The target is the small subunit of 3-isopropylmalate dehydratase from Methanococcus maripaludis.

Target sequence: MMKITGKVHLFGDDIDTDAIIPGAYLKTTDEYELASHCMAGIDENFPKMVKDGDFLVAGENFGCGSSREQAPIAIKYCGIKAIIVESFARIFYRNCINLGVFPIECKGISKHVKDGDVIELDLEEKKVILKDTVLDCNLPTGTAKDIMDEGGLINYAKKQKN

Starting minibinder sequence: NDDPEDLEFLFKIIFKVPYELIDDDDEDDEDDYFNGVNVILIELRSKLKTEEEKEVYEEFFEEYQEKKNNYKAWKEQQ

In silico complex, binder last:
Amino acid sequence: MMKITGKVHLFGDDIDTDAIIPGAYLKTTDEYELASHCMAGIDENFPKMVKDGDFLVAGENFGCGSSREQAPIAIKYCGIKAIIVESFARIFYRNCINLGVFPIECKGISKHVKDGDVIELDLEEKKVILKDTVLDCNLPTGTAKDIMDEGGLINYAKKQKN
Amino acid sequence: NDDPEDLEFLFKIIFKVPYELIDDDDEDDEDDYFNGVNVILIELRSKLKTEEEKEVYEEFFEEYQEKKNNYKAWKEQQ
Repeated sequence: MMKITGKVHLFGDDIDTDAIIPGAYLKTTDEYELASHCMAGIDENFPKMVKDGDFLVAGENFGCGSSREQAPIAIKYCGIKAIIVESFARIFYRNCINLGVFPIECKGISKHVKDGDVIELDLEEKKVILKDTVLDCNLPTGTAKDIMDEGGLINYAKKQKN
Repeated sequence: NDDPEDLEFLFKIIFKVPYELIDDDDEDDEDDYFNGVNVILIELRSKLKTEEEKEVYEEFFEEYQEKKNNYKAWKEQQ
């Protein structure tokens, strides 16, 4: 899919993994149970408001703090296909790639959108298309792009079998 | 395909690719490696449908846990 249209769910800077999936919910490995508590450190209603294909948009250092394996899983299974932020914590970025959730770096995004805006992500042209402007964004390349093209590492691995 | 030999092949790729995504210049990448593998193992476990698949998974999961624990024990001795 080369263009994705969805609603913005806007958050701030330094969204850590405890904000994404609080420690109280780490006892389960059920993806949909985790997803039902996605962003519960900030907004318990977030999972109820997300439609499949909506965007999580945030500021600097998204996914910082302790490396909680459950955090990127919660985001994926609540229906988020792409996360568009000023910057990612390194481990969180890689986990998004492996899970097939697009980790999009887009400088200026937090200043140009409001919560609830409908925007378009153009993966071919590497643009985020807003009402009044177009922003450049960075996408995974190389092996990371190959993994993203298959929708995550599990699917990518299935295609590598001779 | 849910064939046990297919699952073994998946584990080879799952153990390999997170290592390849790590920057070679970062000395703490092994902890990042194990975190990346853990994420995928959680997702894979949810996709298993047959008892045969679950048995193969548990065998590789036990092997993986031993490898991770041995690495942590080795690292603590450094």

Every structure and every effect on binding described here comes from computation, not from experiment.

## Variant 1: N35L

The starting design is the first baseline. In its second helix, N35L replaces an asparagine that hydrogen-bonds to target Asn95 and Ser67, including the serine's backbone. The variant is predicted to bind more weakly, and it cannot be placed reliably on the target. Leucine is similar in size, but its side chain forms no hydrogen bonds, which probably costs the binder a polar anchor. Asn35 stays.

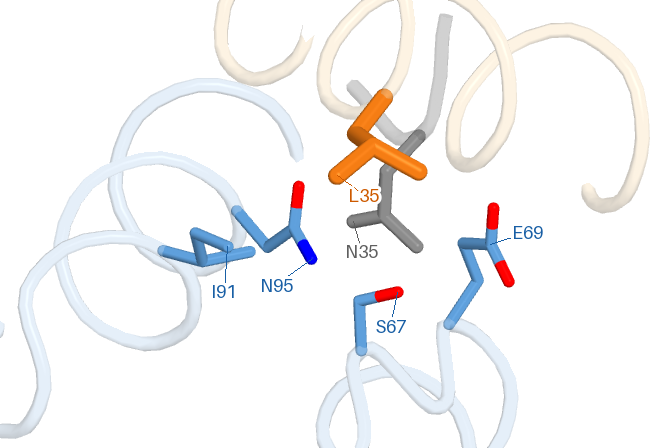
N35L, with the old side chain in gray, the new one in orange, and target Ser67, Glu69, Ile91 and Asn95 in blue. Throughout, dashed lines are the polar contacts of just the one model drawn; the text goes by what most predictions agree on, which may be fewer bonds.

## Variant 2: L10Y

In the binder's first helix, L10Y puts tyrosine where leucine rests against target Ala157 and Lys158. Predicted binding is essentially unchanged. Tyrosine meets the same partners, while binder Ile13 and Ile14 gain contacts with target Tyr156 and Leu153, respectively. The site seems to accommodate a ring without rewarding it, and the replacement is not kept.

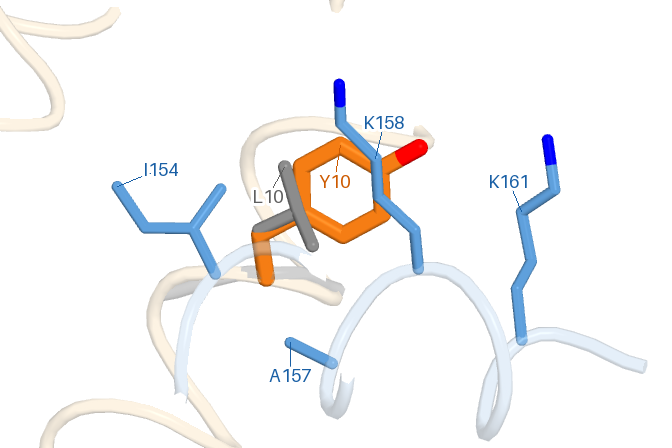
L10Y beside target Ile154, Ala157, Lys158 and Lys161.

## Variant 3: I40V and L44S

Two replacements shorten side chains in the second helix. Binder Ile40 lies against target Asn98, Leu153 and Ile154, the last of which also touches binder Leu44. The predicted effect is negative, and no dependable binding arrangement emerges. Less nonpolar cover for target Ile154 is a plausible cause, although the two replacements cannot be judged separately. Both are dropped.

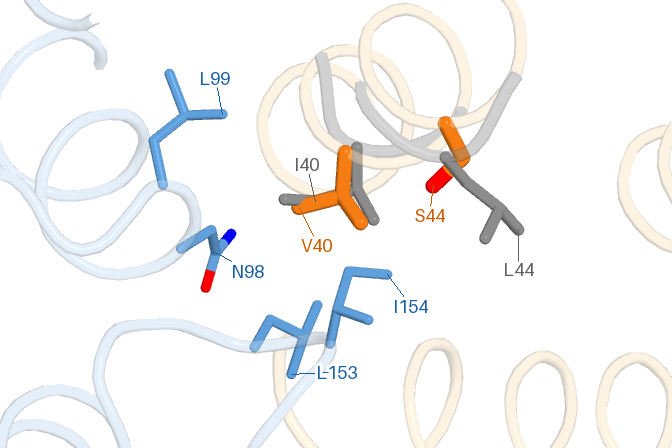
I40V and L44S with target Asn98, Leu99, Leu153 and Ile154.

## Variant 4: D32A

D32A removes a second-helix carboxylate that forms salt bridges with target Arg90 and Arg94 and also lies against target Ile91. The variant is predicted to bind more tightly and becomes the baseline.

Ala32 keeps the Ile91 contact, and Asp23 in the binder's loop now pairs with target Arg90. Binder Asn35 loses a hydrogen bond to target Ser67, and binder Val39 loses touch with target Pro72. Alanine may be the better neighbor for nonpolar Ile91, especially when the loop can supply the negative charge instead.

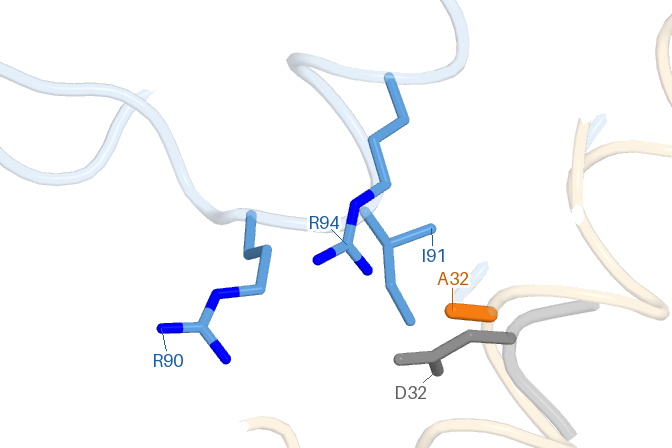
D32A among target Arg90, Ile91 and Arg94.

## Variant 5: E5R

E5R reverses the charge of a first-helix residue that only grazes target Lys161. The predicted effect is neutral. Arg5 finds no lasting partner on the target, suggesting that the position is too peripheral for its charge to matter. The baseline keeps Glu5.

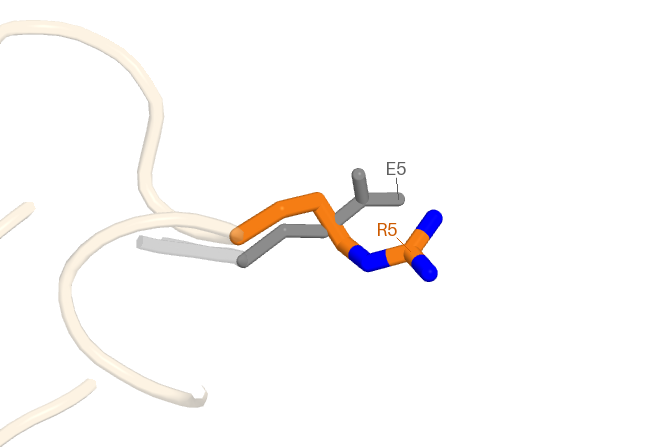
E5R, with no target residue near enough to be drawn.

## Variant 6: V39N and L44A

This pair alters second-helix Val39, which sits among target Glu69, Ile73, Asn95 and Leu99, and Leu44, which touches target Ile154. The variant is predicted to bind much more weakly, and its position on the target is uncertain. Burying an amide in a partly nonpolar pocket may be costly, as may withdrawing leucine from Ile154, but neither effect is isolated. The baseline stands.

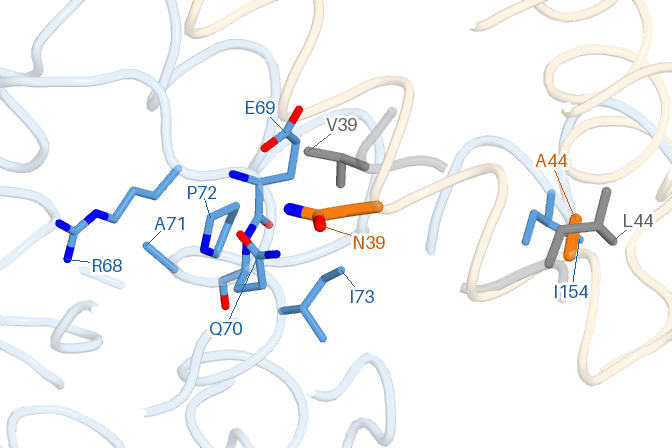
V39N and L44A, superimposed on the earlier design's pose, with target Glu69, Pro72, Ile73 and Ile154 among the residues drawn.

## Variant 7: L21Q

At the end of the first helix, L21Q replaces a leucine that touches target Ala144 and makes a backbone hydrogen bond to target Arg94. Here the predicted effect is positive. Gln21 preserves the backbone bond and trades the Ala144 contact for a hydrogen bond to target Asn98, while binder Val39 regains target Pro72. An amide with a polar partner appears to be worth more here than the leucine's packing. L21Q joins the baseline.

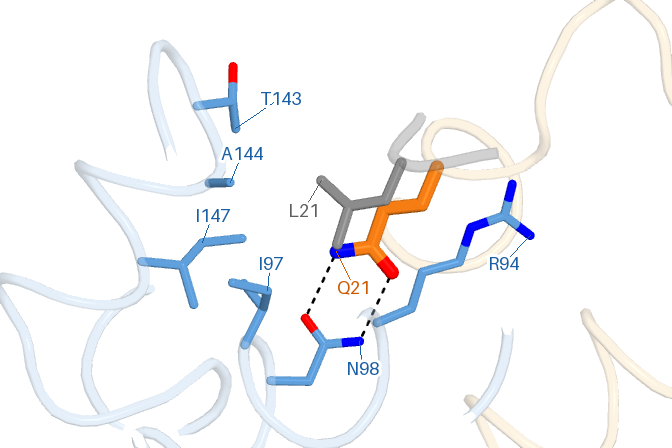
L21Q near target Arg94, Ile97, Asn98, Thr143, Ala144 and Ile147.

## Variant 8: V39H

V39H introduces histidine where the binder's valine is surrounded by target Glu69, Pro72, Ile73, Asn95 and Leu99. The predicted effect is strongly negative, with no trustworthy model of the complex. The larger, polar ring probably fits this pocket poorly. A preference for a compact nonpolar side chain would also agree with the variant containing V39N. Valine is retained.

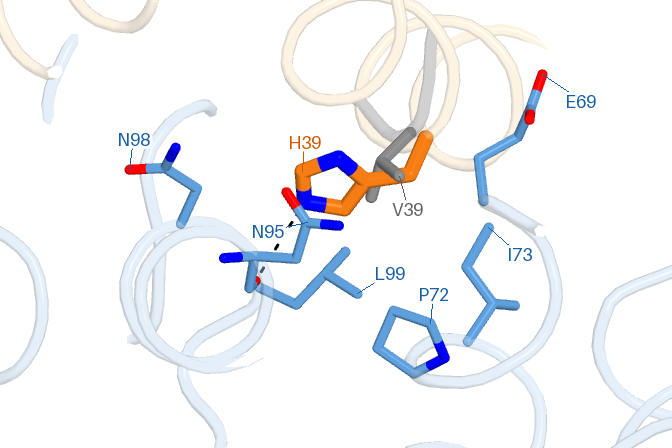
V39H amid target Glu69, Pro72, Ile73, Asn95, Asn98 and Leu99.

## Variant 9: L10I

L10I exchanges the first-helix leucine against target Ala157 and Lys158 for its isomer. This variant is predicted to bind more tightly and is carried forward. Ile10 touches the same residues, so the contacts do not explain the gain. Since tyrosine here was neutral, a detail of shape may count for more than size.

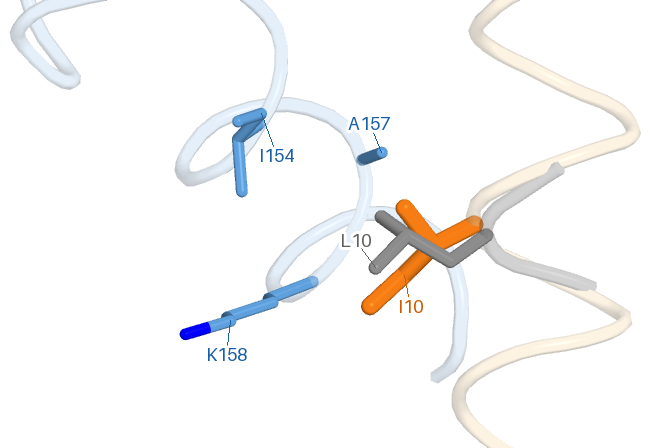
L10I beside target Ile154, Ala157 and Lys158.

## Variant 10: F9I

F9I removes a first-helix aromatic ring that lies along target Gln160 and Lys161. Weaker binding is predicted. Ile9 reaches only Lys161, and binder Ile13 takes up contact with Gln160. The shorter side chain may cover this stretch of the target less well in the present baseline, which keeps Phe9.

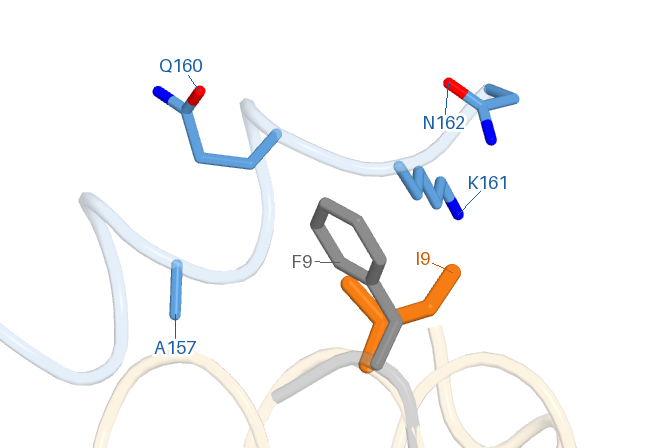
F9I with target Ala157, Gln160, Lys161 and Asn162.

## Variant 11: N38Q

N38Q adds a methylene group to a second-helix side chain that both touches and hydrogen-bonds to target Glu69. The predicted effect is negative. Gln38 still touches Glu69 but without the hydrogen bond, and binder Asn35 loses its bond to the backbone of target Ser67. The longer amide seems to disturb a small polar network, and it is not adopted.

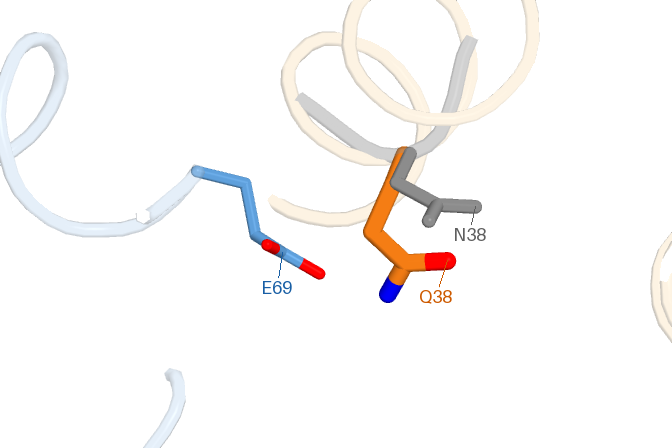
N38Q next to target Glu69.

## Variant 12: D29A and G36Q

Both replacements fall in the second helix, where Asp29 has no persistent target contact and Gly36 merely brushes target Asn95. The variant is predicted to bind more tightly, and both enter the baseline.

Ala29 remains unengaged, whereas Gln36 lies against target Arg94 and hydrogen-bonds to it. In the binder's loop, Asp23 gains a salt bridge with target Arg94, and Asp25 gains one with target Arg90. Glutamine plausibly fills space that glycine left empty, and both new residues generally favor helices more than the old ones. Neither can be credited alone.

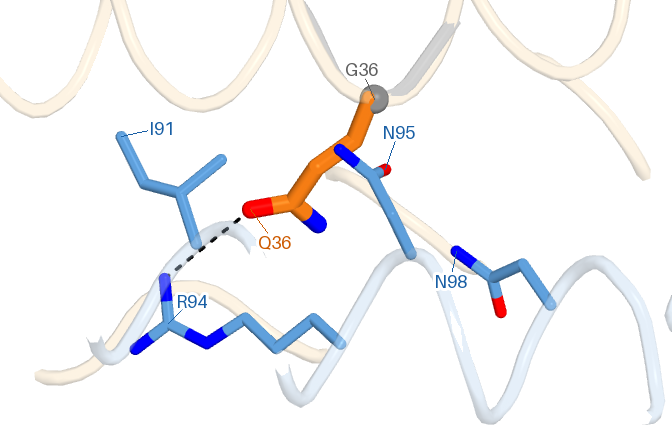
G36Q with target Ile91, Arg94, Asn95 and Asn98.

## Variant 13: N38Q

N38Q is now made in the baseline carrying Ala29 and Gln36, where Asn38 still touches and hydrogen-bonds to target Glu69. Predicted binding stays about the same. Gln38 again keeps the contact without the bond, but binder Asn35 now loses nothing and gains packing against target Ser67. The earlier penalty may therefore owe more to the disturbance of Asn35 than to the lost Glu69 bond. Asn38 remains.

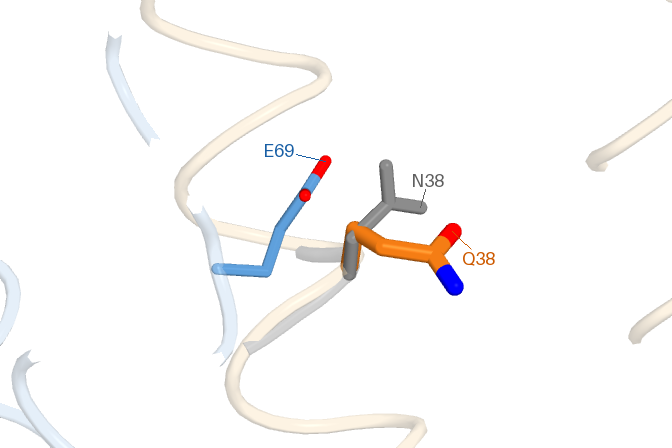
N38Q and target Glu69.

## Variant 14: I14F

I14F enlarges a first-helix residue that makes only glancing contact with target Leu153 and Ile154. The variant is predicted to bind far more weakly and has no well-defined placement on the target. The ring might crowd the interface or the binder's own helices, since light contact need not mean spare room. Ile14 stays.

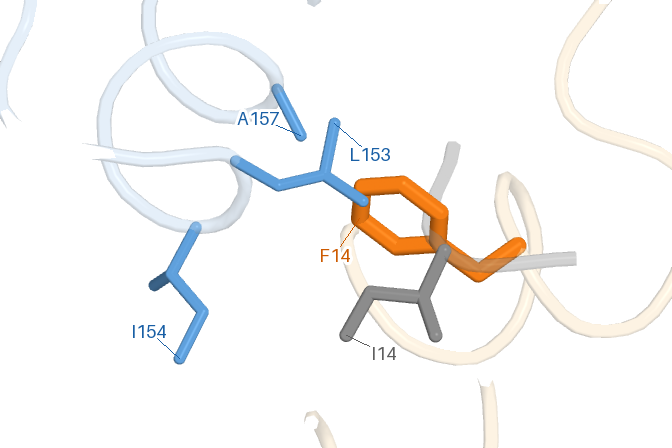
I14F near target Leu153, Ile154 and Ala157.

## Variant 15: F9I

F9I returns in the current baseline, whose Phe9 still spans target Gln160 and Lys161. This time the predicted effect is neutral. As before, Ile9 holds only Lys161, while binder Ile13 picks up Gln160. The ring's value seems to depend on the rest of the binder, in a way these contacts do not explain. Phe9 is kept.

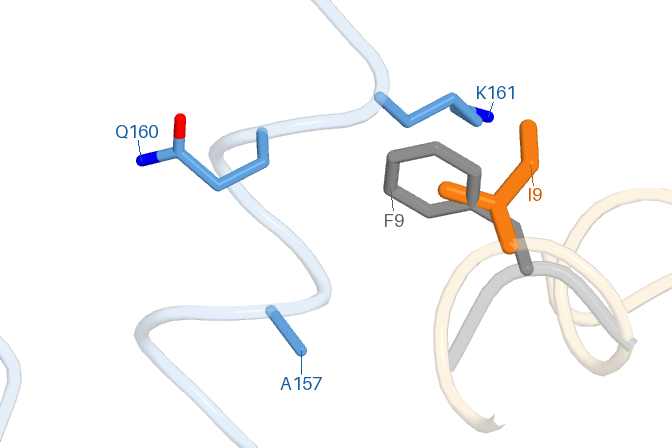
F9I beside target Ala157, Gln160 and Lys161.

## Variant 16: I22T and I42M

These replacements alter loop residue Ile22, which skims target Arg94, and second-helix Ile42, which rests on target Thr29 and Ile73. The predicted effect is strongly negative.

Thr22 remains at the fringe of Arg94, while Met42 leaves the isoleucine's partners for target Gln70. The hydrogen bond from binder Gln21 to target Asn98 disappears, as does the salt bridge from binder Asp25 to target Arg90. Binder Gln36 switches its hydrogen bond from Arg94 to Asn98, and binder Asn35 gains packing against target Ser67. Lost nonpolar contact and a rearranged polar network could both contribute, and neither replacement can be singled out. Both are discarded.

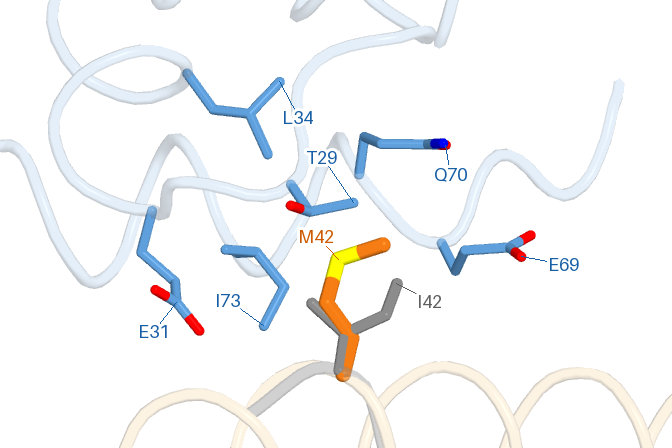
I42M with target Thr29, Glu31, Leu34, Glu69, Gln70 and Ile73.

## The resulting design

The best design is variant 12, which carries L10I, L21Q, D29A, D32A and G36Q. Its interface is modelled with confidence, and it is predicted to bind much more tightly than the starting design.

Final sequence: NDDPEDLEFIFKIIFKVPYEQIDDDDEDAEDAYFNQVNVILIELRSKLKTEEEKEVYEEFFEEYQEKKNNYKAWKEQQ

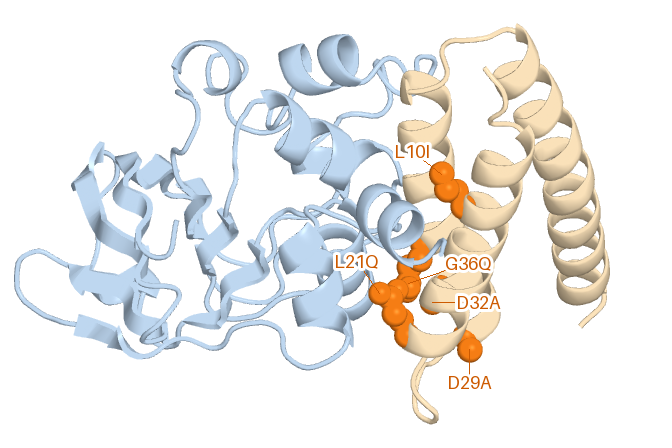
The final complex, with the target in pale blue, the binder in pale orange and the side chains that differ from the start as orange spheres.

The predictions favor a nonpolar center on the binder's second helix: compact Val39 in the pocket lined by target Pro72, Ile73 and Leu99, Ile42 against target Thr29 and Ile73, and Ile40 and Leu44 over target Ile154. The evidence for positions 40, 42 and 44 comes only from paired replacements. On the first helix, isoleucine is favored at positions 10 and 14, and Phe9 does at least as well as isoleucine.

Around this center, the favored binder residues are amides with hydrogen-bonding partners on the target: Gln21 with Asn98, Asn35 with Ser67 and Asn95, Gln36 (introduced together with Ala29) with Arg94 and, less decisively, Asn38 with Glu69. Loop aspartates 23, 25 and 26 pair with the target's Arg90 and Arg94, while alanine is preferred to aspartate at position 32, beside target Ile91.

The predictions argue against a polar or bulky polar residue at binder position 39, phenylalanine at 14, leucine at 35, shortening 40 and 44 together, and combining Thr22 with Met42.